# Side-chain changes in a minibinder against UPF0237 protein JOZ94_30920

The target is the UPF0237 protein JOZ94_30920 from Hyphomicrobiales, and the sequence used may represent one domain of it. The site is a face of its β-sheet, together with an adjoining loop and a helix near the C-terminus.

Target sequence: MKSPRSPRPTRNTDPGPQPAAHPAPLSGRAIVTIIGSDRVGIIAGIANVIAEANVNILDISQSVIREFFTMIMMVDLSAASISFEALADNLARKGTNLGVKVEIQREEIFKAMHRI

Starting binder, a helical design of 68 residues: MSREELIEALAEELLREFERAGGDPRRFHRVFRRLMEVVLEELGEEEAIEVFVEAFEEMWKRLRRRNQ

The two are predicted to dock like this:
């Protein structure tokens, strides 16, 4: 009676400290957006931060309009060596050094806007 | 229209276009680029960059706060 086996607990696997990662690739993707004055080394600087985090770049779309640089990158976070928050902070600091604004958002935020 | 009012109006338009992009970042980037061209014609380069960066930051702030 002191440690009752409630009918609620099933005999399936204990959830443990880490449930299985999301099977969908969407939980592992993010969108990096860069905007600011065009200058030498923006792409290289941002790509280096991403590479140091062991993040793969899946796609890049960029434009230069007069003196403006804009870029969107799709990245795969599934093998990232740091947290999403740490990556976002590292990108923001690198952006400040380069004179551009860098944001990163999980791909799910895009899909959440489209829910039916 | 004051600078702050312009930033808020642009942030609202960016948020609307983000929602219309429906999870397609390339479509959003294309609309984003078009809006930037308009702002460049109205303000010139230095002011346009600052205004657009602030509006973009405001868009993300609102989006994260709502989260739906």
């Amino acid at each position: 009676m002191k440690s009752p086996r409630s009918p609620r607990p099933t005999r399936n696997t204990d959830p443990g400290p880490q449930p299985a990662a999301h099977p969908a690739p969407l939980s592992g993707r993010a969108i990096v957006t860069i905007i600011g004055s065009d200058r030498v080394g923006i792409i290289a600087g941002i790509a280096n931060v991403i590479a140091e985090a062991n993040v793969n770049i899946l796609d890049i779309s960029q434009s230069v309009i007069r003196e403006f640089f804009t870029m969107i990158m799709m990245v795969d976070l599934s093998a990232a060596s740091i947290s999403f928050e740490a990556l976002a902070d590292n990108l923001a600091r690198k952006g400040t050094n380069l004179g551009v604004k860098v944001e990163i958002q999980r791909e799910e935020i895009f899909k959440a806007m489209h829910r039916i | 229209m004051s600078r702050e009012e312009l930033i808020e109006a642009l942030a609202e338009e960016l948020l609307r276009e983000f929602e219309r992009a429906g999870g397609d970042p390339r479509r959003f980037h294309r609309v984003f680029r078009r809006l930037m061209e308009v702002v460049l014609e109205e303000l010139g380069e230095e002011e346009a960059i600052e205004v657009f960066v602030e509006a973009f930051e405001e868009m993300w702030k609102r989006l994260r706060r709502r989260n739906q």

All structures and binding outcomes described here are computed predictions, not experimental measurements. Each variant makes one change to the parent sequence, meaning the best binder design up to that point.

## The edges of the site

I49L alters a side chain in binder helix 3, where Ile49 rests against target Gly36, Ser37 and Phe68. Relative to the parent sequence, the variant is predicted to be an equivalent binder, and it is not kept. Leucine still reaches Gly36 and Phe68 but not Ser37, which suggests that the serine contact is dispensable.

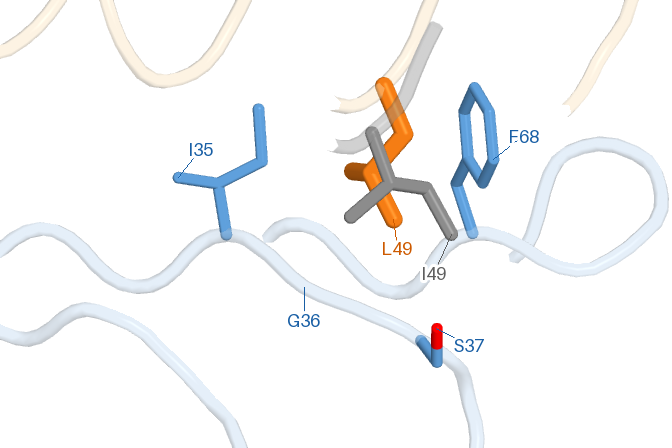
I49L near target Ile35, Gly36, Ser37 and Phe68, with the old side chain in gray, the new one in orange and target residues in blue. Here and below, any dashes link polar atoms that lie close in one sampled model; the text goes by what most predictions agree on, which may be fewer bonds.

F18A removes an aromatic ring from binder helix 1 that touches Phe110 and Met113 in the target helix. The predicted verdict is neutral, and Phe18 stays. Alanine retains only Met113. Among other shifts, binder Glu45 gains a salt bridge with target Arg66, so the ring may contribute little, or its loss may be offset elsewhere.

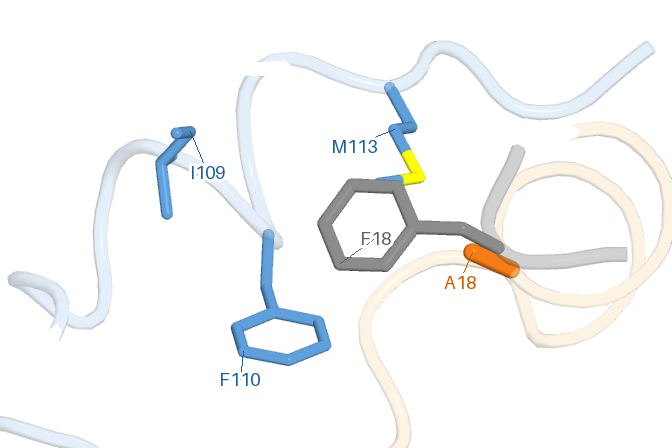
F18A beside target Ile109, Phe110 and Met113.

G22K adds a long, positive side chain to a binder loop, where Gly22 only grazes target Phe110 and His114. Upon this change, the complex is expected to form as readily as before, and the parent sequence stands. Lysine lies against His114, but a flexible side chain at the rim probably buries too little surface to matter.

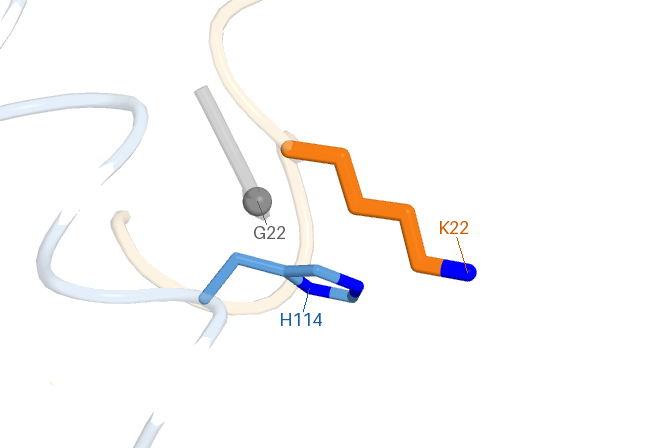
G22K beside target His114.

## The sheet face and its border

M36A shortens a residue in binder helix 2 that contacts target Phe68 and Thr70. The change makes the design a better predicted binder and is carried forward. Alanine keeps only the Phe68 contact. Elsewhere, binder Pro25 meets target Ile72, while binder Phe52 and Trp60 lose touch with target Ile35 and Phe110, respectively. These scattered shifts suggest that less bulk lets the helices settle differently on the sheet.

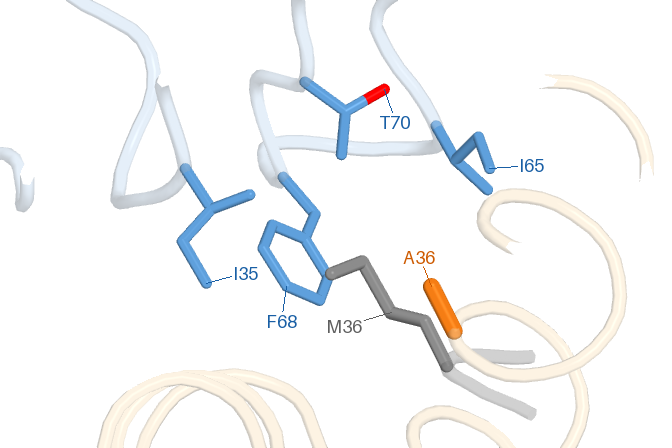
M36A among target Ile35, Ile65, Phe68 and Thr70.

F56M replaces a ring in binder helix 3 that now lies over target Thr33 and Ile35. The computed verdict is a gain, and Met56 joins the parent sequence. Methionine touches the same two residues, and binder Arg64 acquires a hydrogen bond to target Gln105. A flexible nonpolar chain may follow this surface more closely than a rigid ring can.

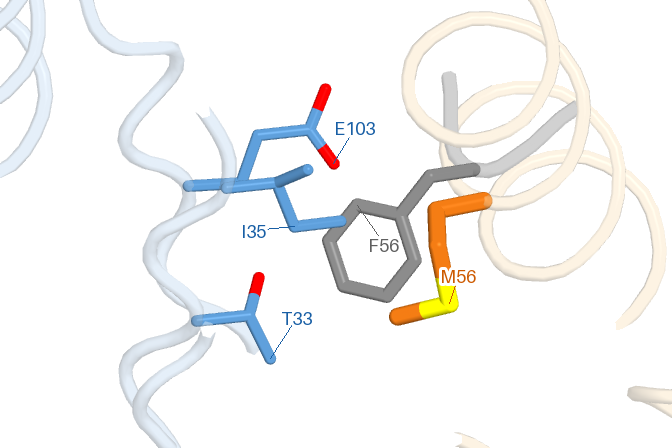
F56M near target Thr33, Ile35 and Glu103.

F32N puts an amide in binder helix 2, where Phe32 covers target Ile35 and Thr70. Upon this change, the complex is predicted to form less readily, so the variant is dropped. Asparagine has no stable partner on the target, although binder Phe52 regains Ile35. The likely cost is a polar group in a largely nonpolar setting, with no hydrogen bond to the target to repay the loss of water.

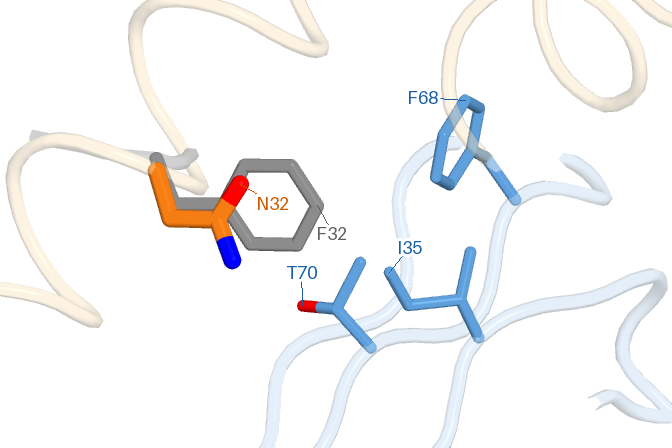
F32N facing target Ile35, Phe68 and Thr70.

I49T introduces a hydroxyl where binder Ile49 meets target Gly36, Ser37 and Phe68. Relative to the parent sequence, this gives a poorer predicted binder, and isoleucine remains. Threonine keeps Gly36 and Phe68, just as the tolerated leucine does. Its smaller size and greater polarity are therefore likelier causes than the missing Ser37 contact.

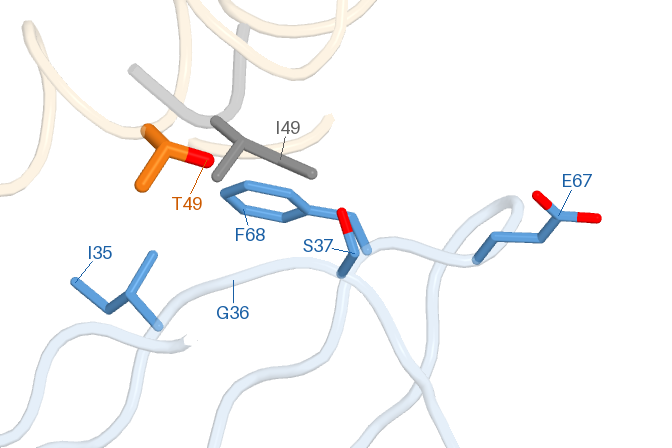
I49T near target Ile35, Gly36, Ser37, Glu67 and Phe68.

R26K exchanges one positive residue for another in binder helix 2, where Arg26 forms a salt bridge with target Asp59. The modelled result is neutral, and arginine is retained. Lysine lies against Asp59 and preserves the bridge, so either side chain appears able to supply the charge.

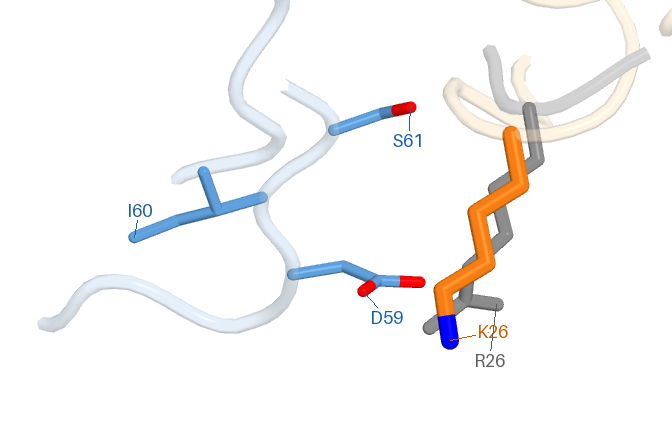
R26K beside target Asp59, Ile60 and Ser61.

G22N returns to the binder loop, where Gly22 makes only glancing contact with target His114. The complex is expected to form about as readily, and the change is not adopted. Asparagine touches His114 and binder Ala48 reaches target Phe68, while binder Arg64 loses its hydrogen bond to target Gln105. As with lysine, contact with His114 seems to bring no net benefit.

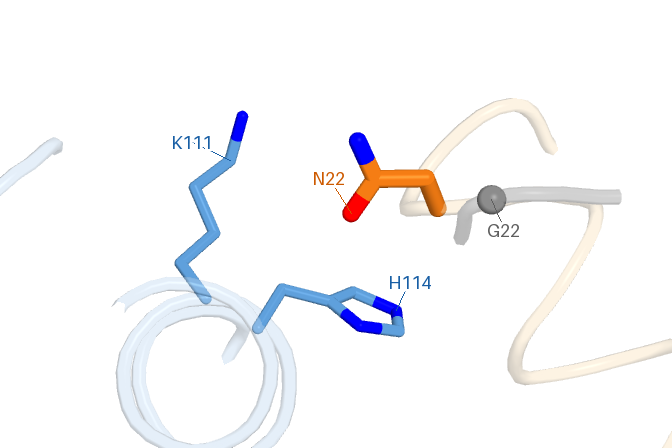
G22N near target Lys111 and His114.

## The target hairpin

H29R changes a residue in binder helix 2 that spans two target strands. His29 hydrogen-bonds to target Ser61, including its backbone, and to Thr70, and it also presses against Gln62 and Ile72. The variant is predicted to be a far poorer binder than the parent sequence and is discarded. No reliable bound arrangement emerges, so its contacts cannot be described. Plausibly, the long, charged arginine cannot reproduce the hydrogen-bond geometry of a compact imidazole ring.

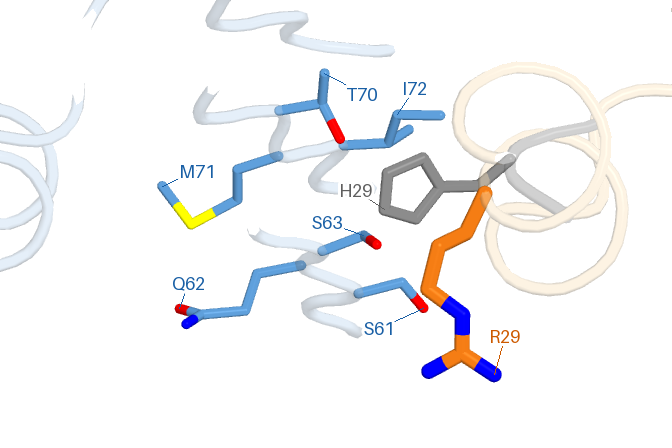
H29R among target Ser61, Gln62, Ser63, Thr70 and Ile72.

L40K places a charge farther along binder helix 2, where Leu40 sits against target Ile65 and Phe68. The predicted verdict is a large loss, and leucine stays. The variant cannot be placed on the target with any certainty. A reasonable inference is that these two nonpolar residues need a hydrocarbon partner, since burying an unpaired charge is costly.

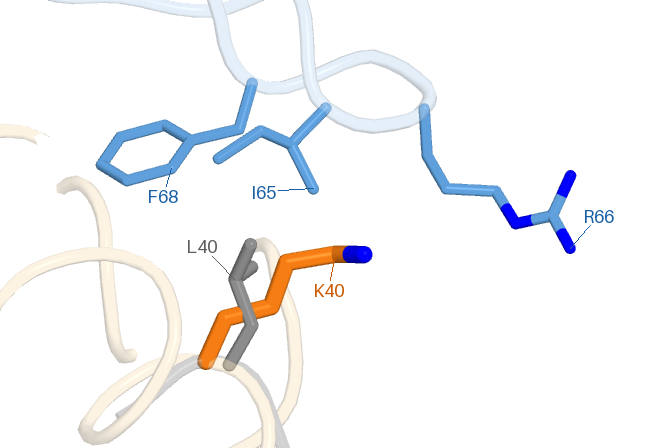
L40K beside target Ile65, Arg66 and Phe68.

## Where the sheet meets the target helix

W60F reduces the ring system of Trp60, which extends from binder helix 3 to target Thr33 and Gln105. Upon this change, the complex is computed to form less readily, and the parent sequence stands. Phenylalanine keeps Gln105 but trades Thr33 for target Phe110, and binder Arg64 no longer bonds to Gln105. The broader indole probably fills this junction better.

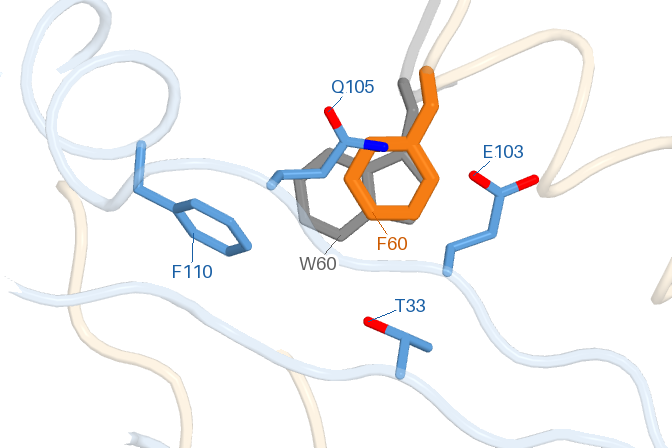
W60F among target Thr33, Glu103, Gln105 and Phe110.

L63V shortens a side chain near the end of binder helix 3 that touches target Ile109 and Met113. The result is an equivalent predicted binder, and leucine is kept. Valine reaches both residues, suggesting some latitude in size. The bond from binder Arg64 to target Gln105 again disappears, so its loss alone is unlikely to explain the result for W60F.

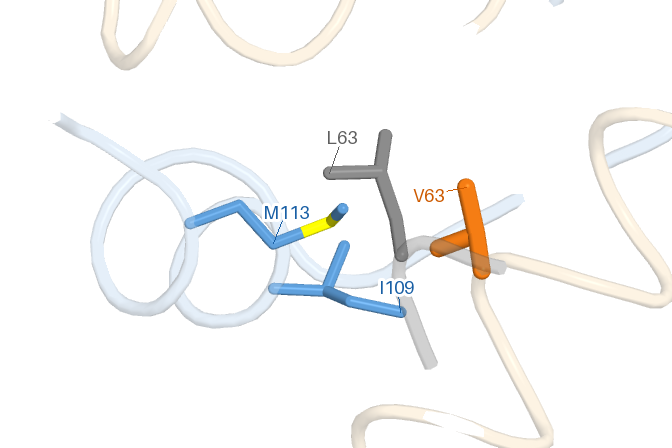
L63V beside target Ile109 and Met113.

E19R reverses a charge in binder helix 1, where Glu19 lies against target Met113. The computed verdict is neutral, and the change is set aside. Arginine makes the same contact, which probably depends on the hydrocarbon stem of either residue rather than on its charged tip.

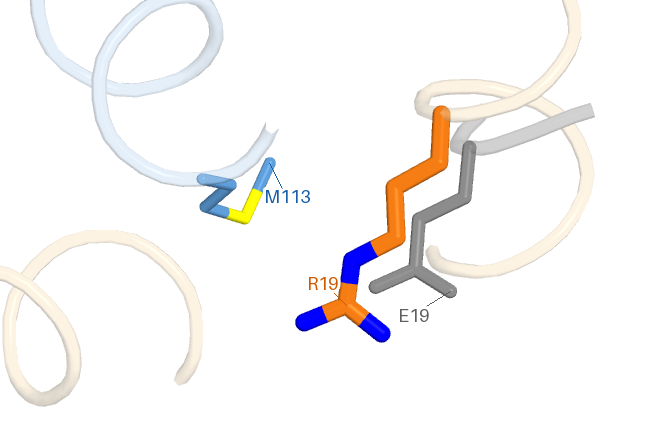
E19R beside target Met113.

## Around target Thr33 and Ile35

V53I adds one carbon to Val53 in binder helix 3, which contacts target Ile35 and Lys101. Upon this change, the complex is predicted to form more readily, and Ile53 enters the parent sequence. Its partners are unchanged, so the contacts alone do not explain the gain. Isoleucine may fill the space between Ile35 and the aliphatic part of Lys101 more completely.

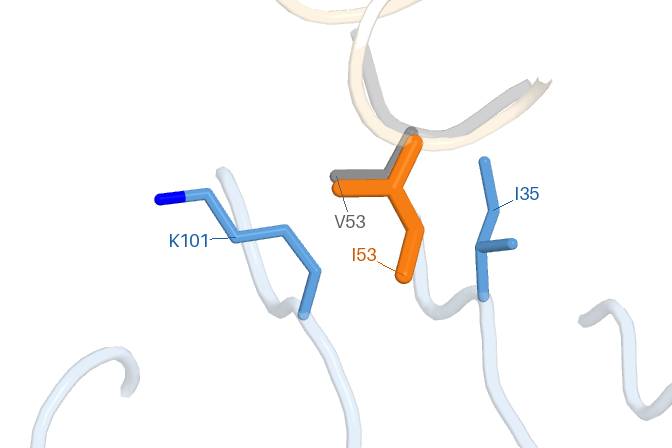
V53I near target Ile35 and Lys101.

F32V puts a small, branched side chain in place of binder Phe32, which now touches target Ile35, Phe68 and Thr70. Relative to the parent sequence, the variant is predicted to be a far better binder, and it is carried forward. Valine touches only Thr70, but binder Phe52 gains target Ile35 and binder Trp60 gains target Ile31. Removing the ring may let helix 3 seat more closely. Unlike asparagine, tried in an earlier parent sequence, valine makes room while remaining nonpolar.

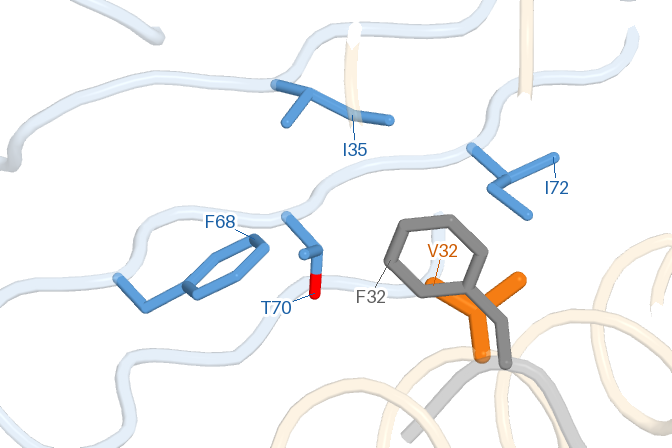
F32V facing target Ile35, Phe68, Thr70 and Ile72.

F52M substitutes a flexible chain for binder Phe52, whose ring bridges target Ile35 and Phe68. The predicted verdict is neutral, and phenylalanine remains. Methionine holds only Phe68, and binder Met56 loses target Thr33. Neighbouring binder residues also cover Ile35, which may explain the tolerance.

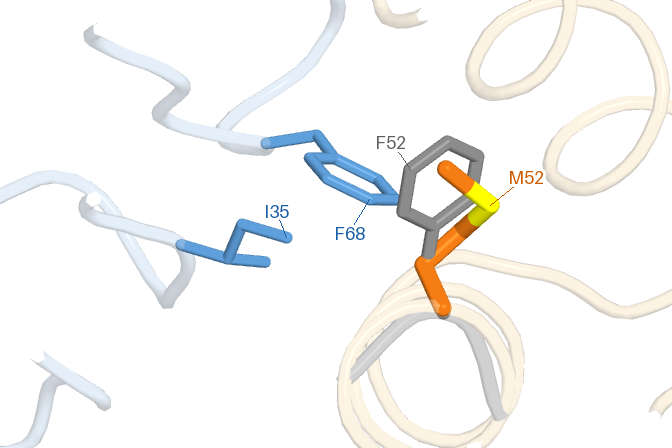
F52M beside target Ile35 and Phe68.

W60Y places a phenol where binder Trp60 now contacts target Ile31, Thr33, Gln105 and Ile109. The complex is expected to form far less readily, and tryptophan is retained. Tyrosine hydrogen-bonds to Thr33 and touches Gln105 and target Phe110, but it loses both isoleucines, and binder Arg64 loses its bond to Gln105. The new hydrogen bond apparently cannot replace the broad nonpolar surface of the indole, in keeping with the result for phenylalanine.

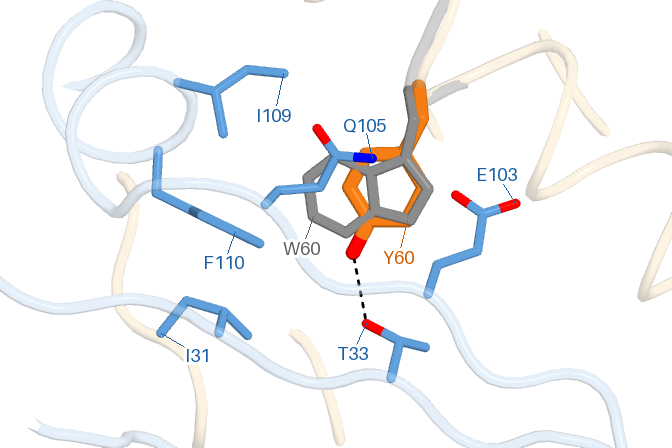
W60Y among target Ile31, Thr33, Glu103, Gln105, Ile109 and Phe110.

I53F brings an aromatic ring to the spot where binder Ile53 meets target Ile35 and Lys101. This makes the design a far poorer predicted binder, and the change is rejected. Phenylalanine keeps only Lys101. Binder Trp60 shifts from target Ile31 to Phe110, binder Glu57 no longer lies against Lys101, and binder Arg64 loses its bond to target Gln105. A space that suits isoleucine better than valine seems too tight for a ring, which probably displaces helix 3.

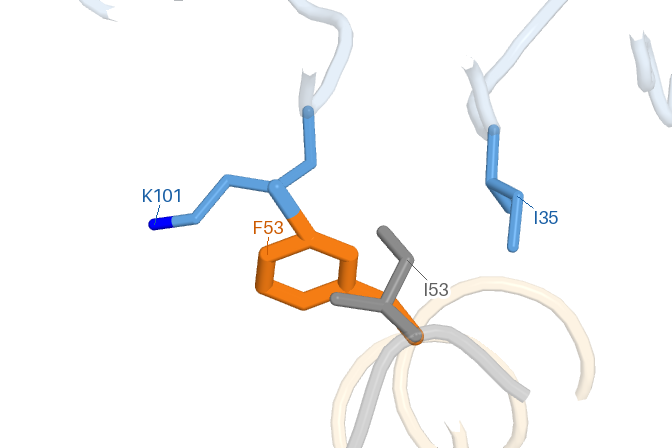
I53F near target Ile35 and Lys101.

## The interface as a whole

The best design combines F32V, M36A, V53I and F56M. It is predicted to bind far better than the starting design, and its interface is modelled with confidence.

Final binder sequence: MSREELIEALAEELLREFERAGGDPRRFHRVVRRLAEVVLEELGEEEAIEVFIEAMEEMWKRLRRRNQ

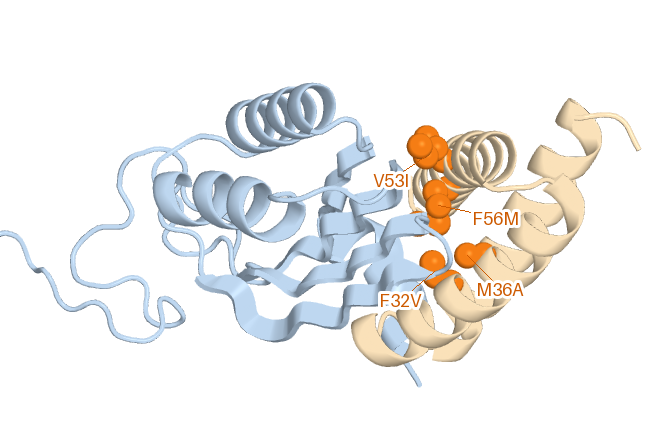
The final complex, with the target in pale blue, the binder in pale orange and the side chains that differ from the start as orange spheres.

On binder helix 2, the predictions favor histidine at 29, hydrogen-bonded to target Ser61 and Thr70, and leucine at 40, against target Ile65 and Phe68. Between them they favor small nonpolar residues, valine at 32 and alanine at 36, even though larger ones touch more of the target. Either arginine or lysine serves at 26, opposite target Asp59.

On binder helix 3, they favor isoleucine or leucine at 49, isoleucine at 53 and methionine at 56, forming a nonpolar ridge along the strand that carries target Ile35. Tryptophan is preferred at 60, where it reaches from the sheet to the target helix. Binder positions 18, 19, 22, 52 and 63 accept the changes tried without predicted gain or loss.

The predictions argue against arginine at binder position 29, a positive charge at 40, small polar residues at 32 and 49, an aromatic ring at 53 and a smaller ring at 60.